The site on the beta subunit of an aromatic-ring-hydroxylating dioxygenase from an unclassified Nostoc posed a mixed chemical problem. Nonpolar side chains, exposed backbone groups and charged residues lay close together, so a binder had to cover greasy surface while finding partners for the polar groups it took away from water. All structures and outcomes described here were computed, and none was measured in an experiment.

Target sequence: MPTDYINLDQKISREELEVFYYEYANAVDEEIERWTSFFTEDCVYKIVTRENYDRGLPLALMYCEGIGMLHDRISGIQKTSFHAPRYCRHLISNIRIVGNSESTLHTQANFIVFESLVDSTTNVFNAGRYLDVIIREGSTLKFREKICVLDGNLLLGAIIYPI

Starting minibinder, 85 residues: MTFLEVIDELYKKVDKNNPEDQVIFNILANLEFEYRYAMYKQGSENAKLEPKMRKYFKKALKVLAEMDEVDEDIRKLLRELKKIV

This is the structural model for those sequences.
């Protein structure tokens, strides 16, 4: 079925968009297995540094193309992770609509991810912005594209979990 | 050398406390993660990545190997890894 032609800006309230982002943050923080449900079949997900993004370099720290790769990322985490308790907390703010088309909404948002480890203080793990393309599938919103642009120096260690 | 052996040699040479090397380290760690999951799924130490993912990593490894700041030892290992991927 073709997607209905809609002006997403006119059919999505700011409240709906904000709830979508807050539900995303809660899923990544508390229910990582739900992460993939926020994306379309043909999605693209990337984590990139600001420098590489600004320079147009094809260097993503994490690269997923198509929902299958997102599923594989989560399955890989579940099959290969050794857990010391690690708690993340996403704060998402400054959600802006920066463009739209007949079936897509282009947004930006700021994020900060705090990390808390056993026997250590809470620290900023990453801060940056989301560059997103959102569509409506039935009664829900989905990311067709999410590019996480990291602003600062990375913490020591690899970024394996989605942001 | 096997995939994991080349990766291990690269980890010995990459300084993850150096901001310029941090991108290399993260790309290598994610490549290793994907390869180990592919090995698990395929039951083989000679597993193949998904075609689109393999294409991405070959391109990323090429760009990294061509950067001026990269030590020649690291550059050689990145080229070796690209051949294996």
């Amino acid at each position: 079925m073709p997607t209905d032609y809609i002006n997403l800006d006119q059919k999505i309230s700011r409240e709906e968009l904000e709830v979508f982002y807050y539900e995303y943050a809660n899923a990544v923080d508390e229910e990582i297995e739900r992460w993939t449900s926020f994306f379309t079949e043909d999605c693209v997900y990337k984590i990139v540094t600001r420098e590489n993004y600004d320079r147009g370099l094809p260097l993503a720290l994490m690269y997923c193309e198509g929902i299958g790769m997102l599923h594989d990322r989560i399955s890989g985490i579940q099959k290969t992770s050794f857990h010391a308790p690690r708690y993340c907390r996403h704060l998402i703010s400054n959600i802006r609509i920066v463009g739209n088309s007949e079936s897509t909404l282009h947004t930006q948002a700021n994020f900060i991810v705090f990390e808390s480890l056993v026997d250590s203080t809470t620290n900023v793990f990453n801060a940056g912005r989301y560059l997103d393309v959102i569509i409506r599938e039935g009664s829900t919103l989905k990311f067709r594209e999410k590019i996480c642009v990291l602003d600062g120096n990375l913490l020591l260690g690899a970024i394996i979990y989605p942001i | 050398m096997t995939f994991l052996e080349v990766i291990d040699e690269l980890y010995k040479k990459v300084d993850k406390n150096n901001p310029e090397d941090q991108v290399i380290f993260n790309i290598l760690a994610n490549l290793e993660f994907e390869y180990r999951y592919a090995m698990y799924k395929q039951g083989s130490e000679n597993a193949k990545l998904e075609p689109k993912m393999r294409k991405y990593f070959k391109k990323a490894l090429k760009v990294l190997a061509e950067m001026d700041e990269v030590d020649e030892d690291i550059r050689k290992l990145l080229r070796e890894l690209k051949k294996i991927v």

The binder met the target with its second helix, including residues 22 to 41, and its third, including residues 52 to 64. Each candidate was made from the best design so far, called the parent, and compared with it. All replacements were in the binder.

## Candidate 1: positions 30 and 64

Asn30→Ile with Leu64→Phe was predicted to destabilize the complex severely. In the second helix, binder Asn30 had hydrogen-bonded to target Arg73 and to the backbone of target Leu61 and Ile159, while binder Leu64 had rested on target Leu59. An isoleucine side chain cannot make those bonds, but the candidate could not be placed reliably on the target, so the cause remained uncertain.

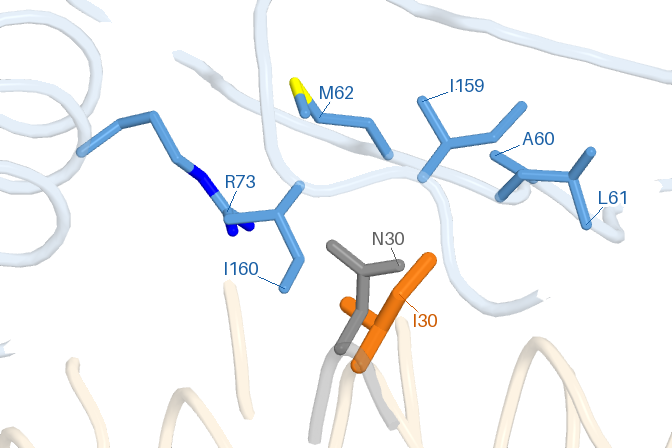
Asn30→Ile, with the old side chain in gray, the new one in orange and target residues including Leu61, Arg73 and Ile159 in blue. Each close-up shows one of several predicted models, with close polar atoms joined by dashes; the discussion ignores those that don't recur across predictions.

## Candidate 2: positions 22, 53 and 56

Gln22→Phe, Met53→Leu and Tyr56→Trp left predicted stability about the same, and the parent was kept. Binder Phe22 spread across target Thr49, Leu61 and Asn153 to Leu155, but gave up a hydrogen bond to the Leu155 backbone. Binder Trp56 similarly gained target Leu59 and lost a bond to the backbone of target Ala60, while binder Leu53 stayed on target Met69. Added packing may have offset the missing bonds.

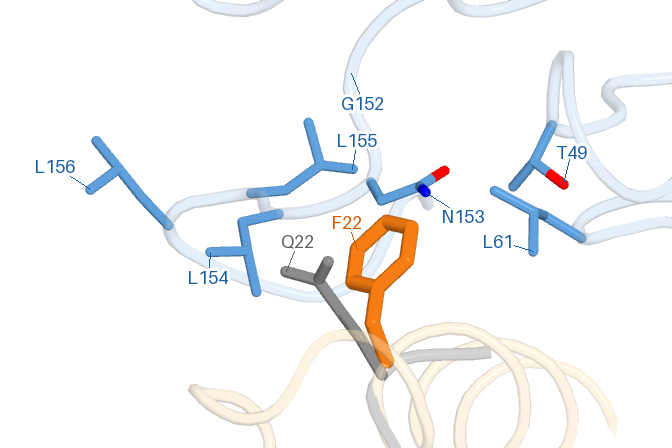
Gln22→Phe beside target Thr49, Leu61, Asn153, Leu154 and Leu155.

## Candidate 3: positions 17, 33 and 59

A large destabilization was predicted for Asn17→Leu, Phe33→Gln and Lys59→Leu. Binder Phe33 had lain against target Arg73, Gly76, Ile77 and Ile160, whereas glutamine only grazed Arg73 and Ile160, and binder Asn30 lost its bond to target Ile159. The new leucine at 17 made little contact, and the one at 59 kept target Pro58. Removing the ring from a largely nonpolar patch was the likeliest cause.

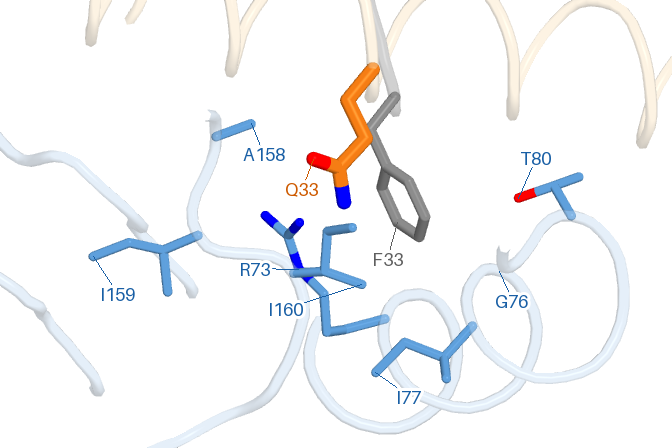
Phe33→Gln among target Arg73, Gly76, Ile77 and Ile160.

## Candidate 4: positions 16, 17 and 52

Together, Lys16→Trp, Asn17→Glu and Lys52→Ser were predicted to destabilize the complex. Neither loop position, 16 or 17, held a lasting contact before or after. Binder Lys52 had formed a salt bridge with target Glu65, while the short, neutral serine only brushed target Met69, which may explain the decline.

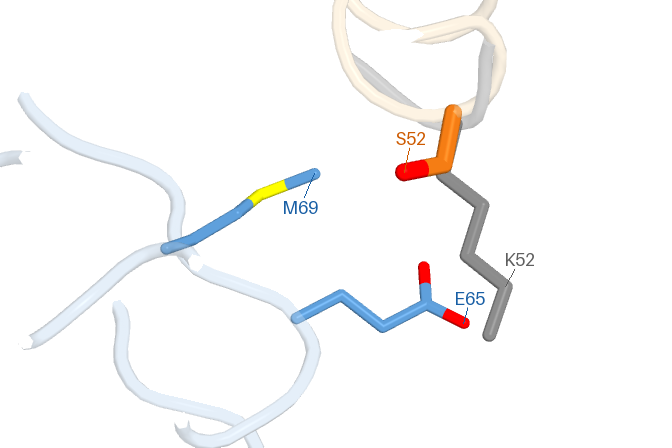
Lys52→Ser with target Glu65 and Met69.

## Candidate 5: positions 16 and 22

Lys16→Leu and Gln22→Asn were predicted to stabilize the complex, and this candidate became the parent. Binder Asn22, one methylene shorter than glutamine, kept the backbone bond to target Leu155 and packed against that residue as well as Leu154. Binder Leu16 lightly touched target Leu154. Elsewhere, binder Asn26, Ile27 and Lys52 gained packing on target Leu155, Leu61 and Met69, respectively. The shorter amide may have allowed a closer fit, though neither replacement was tested alone.

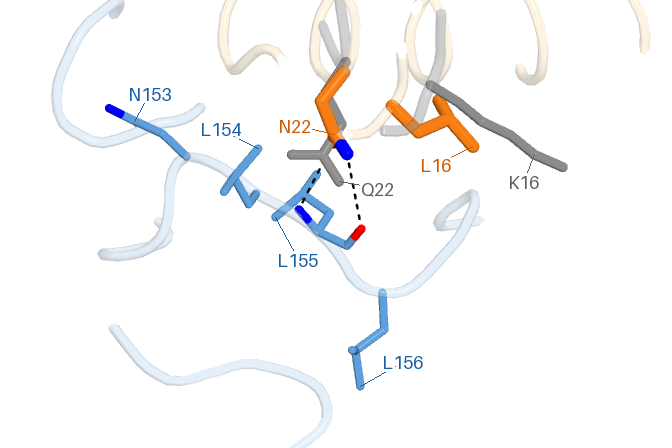
Gln22→Asn and Lys16→Leu beside target Asn153 to Leu156.

## Candidate 6: positions 18, 33 and 52

With Asn18→Asp, Phe33→Tyr and Lys52→Pro, the complex was predicted to be strongly destabilized. Loop position 18 still only skimmed target Leu154. Binder Tyr33 hydrogen-bonded to the backbone of target Arg73, Gly76 and Ile77, but binder Asn30 lost its bond to target Ile159. Binder Pro52 gave up the salt bridge to target Glu65. The added hydroxyl may have shifted the binder, and proline, lacking a backbone NH, may have disturbed the third helix.

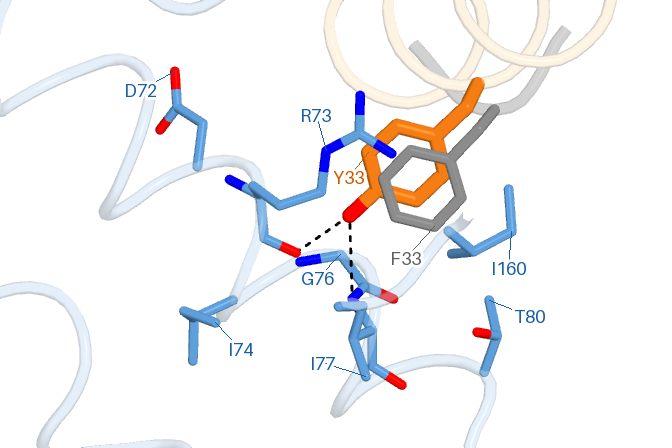
Phe33→Tyr with target Arg73, Gly76, Ile77 and Ile160.

## Candidate 7: positions 30, 56 and 60

The combination of Asn30→Asp, Tyr56→Asp and Ala60→Met was predicted to destabilize the complex. Binder Asp30 formed a salt bridge with target Arg73 but lost both bonds to the target backbone, plausibly because a carboxylate cannot donate hydrogen bonds as an amide does. Binder Asp56 and Asn26 also lost backbone bonds. New packing by binder Met60 on target Leu59 and Ala60 apparently did not compensate.

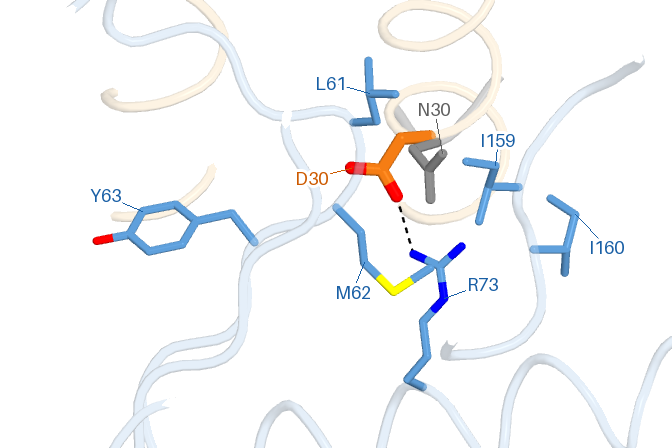
Asn30→Asp near target Leu61, Arg73 and Ile159.

## Candidate 8: positions 22, 27 and 69

Asn22→Asp, Ile27→Phe and Glu69→Met were predicted to destabilize the complex greatly. Binder Asp22 kept its backbone bond but no longer packed against target Leu155, binder Phe27 held target Leu59 but lost Leu61, and binder loop position 69 stayed out of steady contact. Binder Asn26 and Asn30 both lost their bonds to target Ile159, suggesting that the new bulk or charge had displaced the second helix.

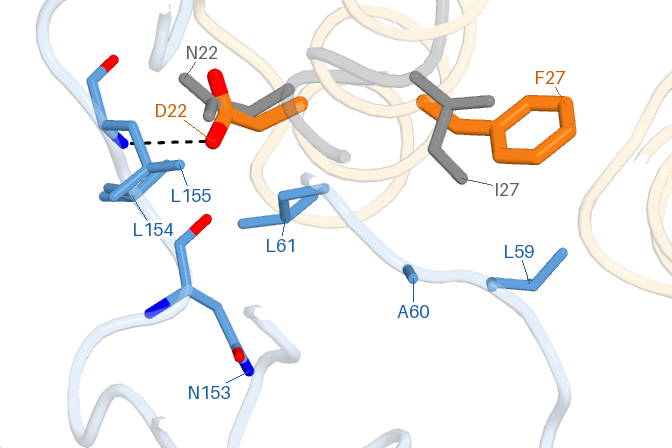
Asn22→Asp and Ile27→Phe with target Leu59, Leu61, Leu154 and Leu155.

## Candidate 9: positions 33, 52 and 56

The prediction for Phe33→Met, Lys52→Glu and Tyr56→Asp was a large destabilization. Binder Met33 reached target Phe82 but left Ile77 and Ile160. The charge reversal at binder position 52 removed the salt bridge to target Glu65, and binder Asp56 lost the bond to target Ala60. Any of these losses could have contributed.

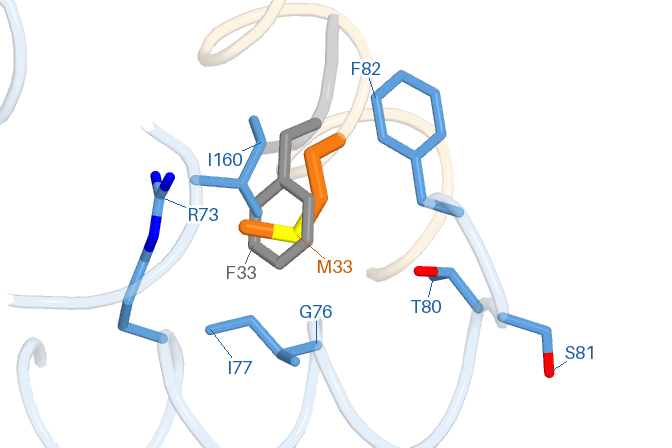
Phe33→Met among target Arg73, Gly76, Ile77, Phe82 and Ile160.

## Candidate 10: positions 34, 39 and 53

Glu34→Asp, Met39→Gln and Met53→Tyr were predicted to stabilize the complex, and all three were carried into the new parent. Binder Tyr53 preserved the packing on target Met69 and added a hydrogen bond to target Asp72. Binder Asp34 kept the salt bridge with target Arg73, and position 39 had no lasting contact. Tyrosine's ability to serve a nonpolar and a charged neighbor at once was a plausible, though unisolated, explanation. The gain came even though binder Lys52 lost its salt bridge to target Glu65.

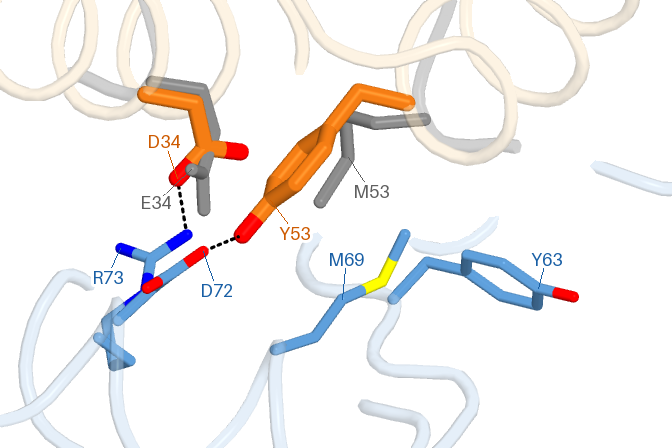
Met53→Tyr and Glu34→Asp with target Tyr63, Met69, Asp72 and Arg73.

## Candidate 11: positions 23 and 33

Pairing Val23→Glu with Phe33→Asn was predicted to destabilize the complex sharply. Binder Glu23 gained a hydrogen bond to target Asn52, but binder Asn33 made only glancing contact with target Arg73, Ser81 and Ile160. Like glutamine earlier, this polar side chain probably could not cover the surface that the phenyl ring had.

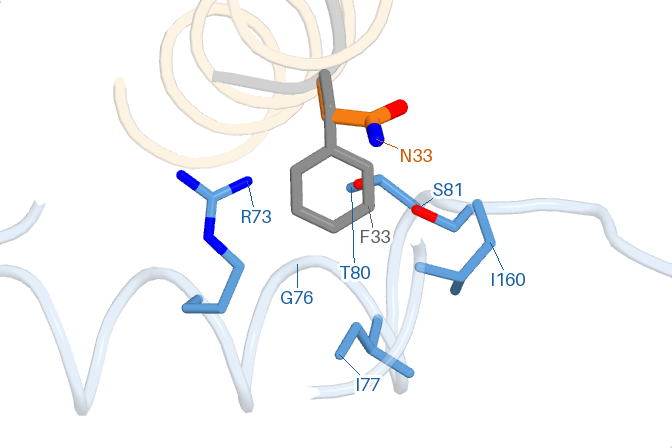
Phe33→Asn near target Arg73, Gly76, Ile77, Ser81 and Ile160.

## Candidate 12: positions 25 and 60

After Phe25→Lys and Ala60→Thr, predicted stability was essentially unchanged, so the parent stayed. Binder Lys25 lost the ring's contact with target Ala158, and binder Thr60, like alanine, scarcely reached target Pro58 and Leu59. Nearby contacts were both lost and gained, with binder Val23 settling on target Thr49 and Asn153, and these shifts may have balanced out.

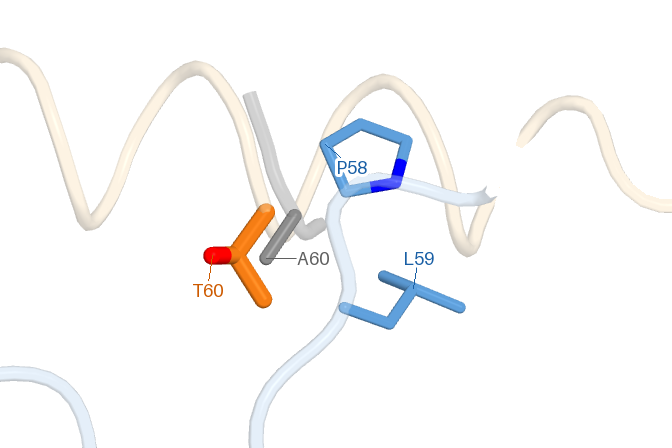
Ala60→Thr beside target Pro58 and Leu59.

## Candidate 13: positions 34, 53 and 56

Destabilization was predicted for Asp34→Tyr, Tyr53→Phe and Tyr56→Phe. Binder Tyr34 exchanged the salt bridge with target Arg73 for packing and a hydrogen bond. Binder Phe53 and Phe56 kept their packing but, without hydroxyls, lost the bonds to target Asp72 and the target Ala60 backbone. The salt bridge to target Asp72 passed from binder Lys41 to Lys52. Poorer polar pairing overall was a reasonable explanation.

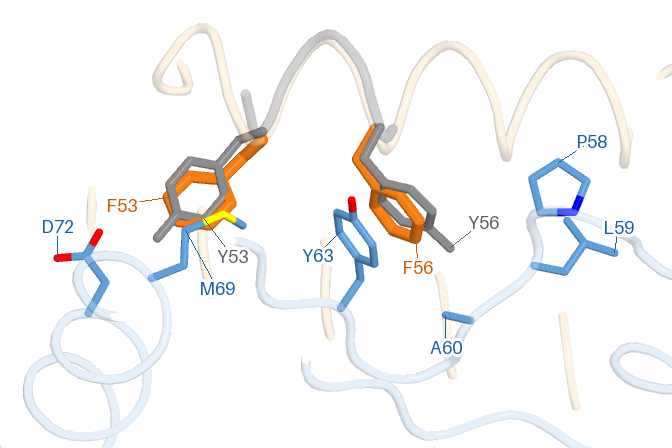
Tyr56→Phe and Tyr53→Phe with target Ala60, Tyr63, Met69 and Asp72.

## Candidate 14: positions 29, 53 and 60

Ala29→Leu, Tyr53→Ser and Ala60→Phe were predicted to destabilize the complex. Binder Leu29 reached target Phe82 and Ala158, and binder Phe60 covered target Pro58 to Ala60 and Tyr63. However, binder Ser53 lost the bond to target Asp72 and most contact with Met69, while binder Phe25, Asn26 and Ile27 each lost packing. The missing tyrosine, crowding by the larger side chains, or both may have outweighed the gains.

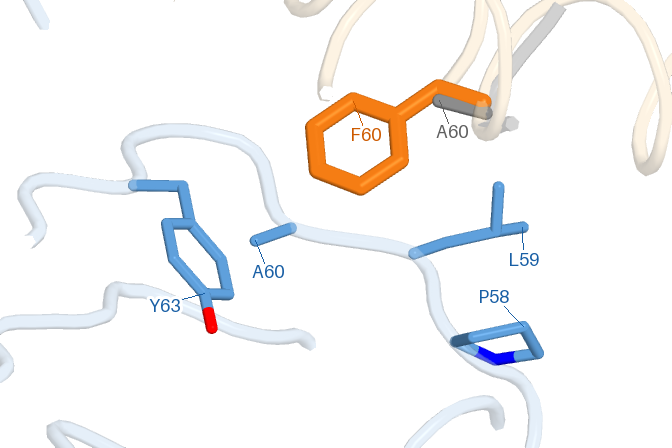
Ala60→Phe against target Pro58, Leu59, Ala60 and Tyr63.

## Candidate 15: positions 25, 34 and 41

Taken together, Phe25→Ile, Asp34→Glu and Lys41→Gln were predicted to destabilize the complex. Binder Glu34 still paired with target Arg73, and binder Ile25 lost target Ala158. Target Asp72 lost both its salt bridge to binder position 41 and its hydrogen bond to binder Tyr53. Since removing binder Phe25 had been tolerated in candidate 12, the losses at target Asp72 seemed the more likely cause.

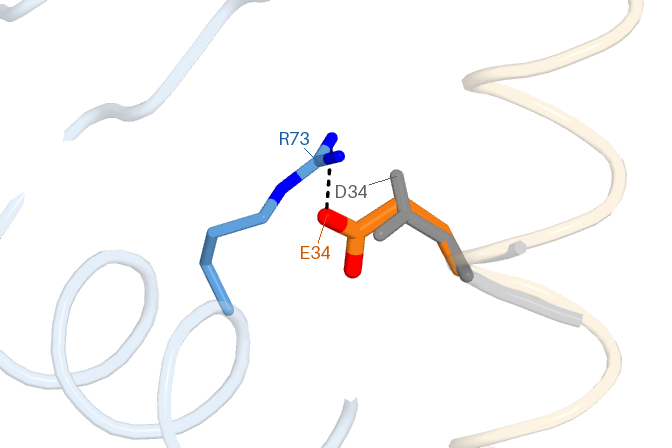
Asp34→Glu with target Arg73.

## The resulting design and the target's preferences

The best design was candidate 10, predicted to form a more stable complex than the start. It carried Lys16→Leu, Gln22→Asn, Glu34→Asp, Met39→Gln and Met53→Tyr.

Final sequence: MTFLEVIDELYKKVDLNNPEDNVIFNILANLEFDYRYAQYKQGSENAKLEPKYRKYFKKALKVLAEMDEVDEDIRKLLRELKKIV

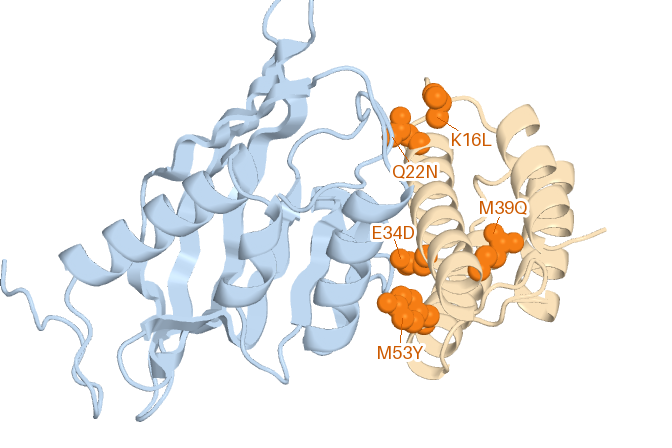
The final complex, with the target in pale blue, the binder in pale orange and side chains that differ from the start as orange spheres.

Because replacements always came in groups, the preferences at single positions remained inferences. Along the binder's second helix, the predictions favored short amides at 22, 26 and 30, bonded to the backbone of target Leu155, Gly157, Ile159 and Leu61. They also favored phenylalanine at 33 against target Arg73, Gly76, Ile77 and Ile160. Every candidate that replaced it, whether with glutamine, asparagine, methionine or tyrosine, fared far worse.

At the charged patch, the favored binder had an acid at 34 facing target Arg73, with Lys41 and Tyr53 facing target Asp72. Binder Tyr56 combined ring packing with a backbone bond, and binder Ile27, Val63 and Leu64 gave nonpolar cover around target Leu59. Binder position 25 appeared more tolerant. The predictions argued against removing the amide at 30, stripping the tyrosine hydroxyls at 53 and 56, leaving target Asp72 unpaired, or adding bulk at the expense of hydrogen bonds to the target backbone.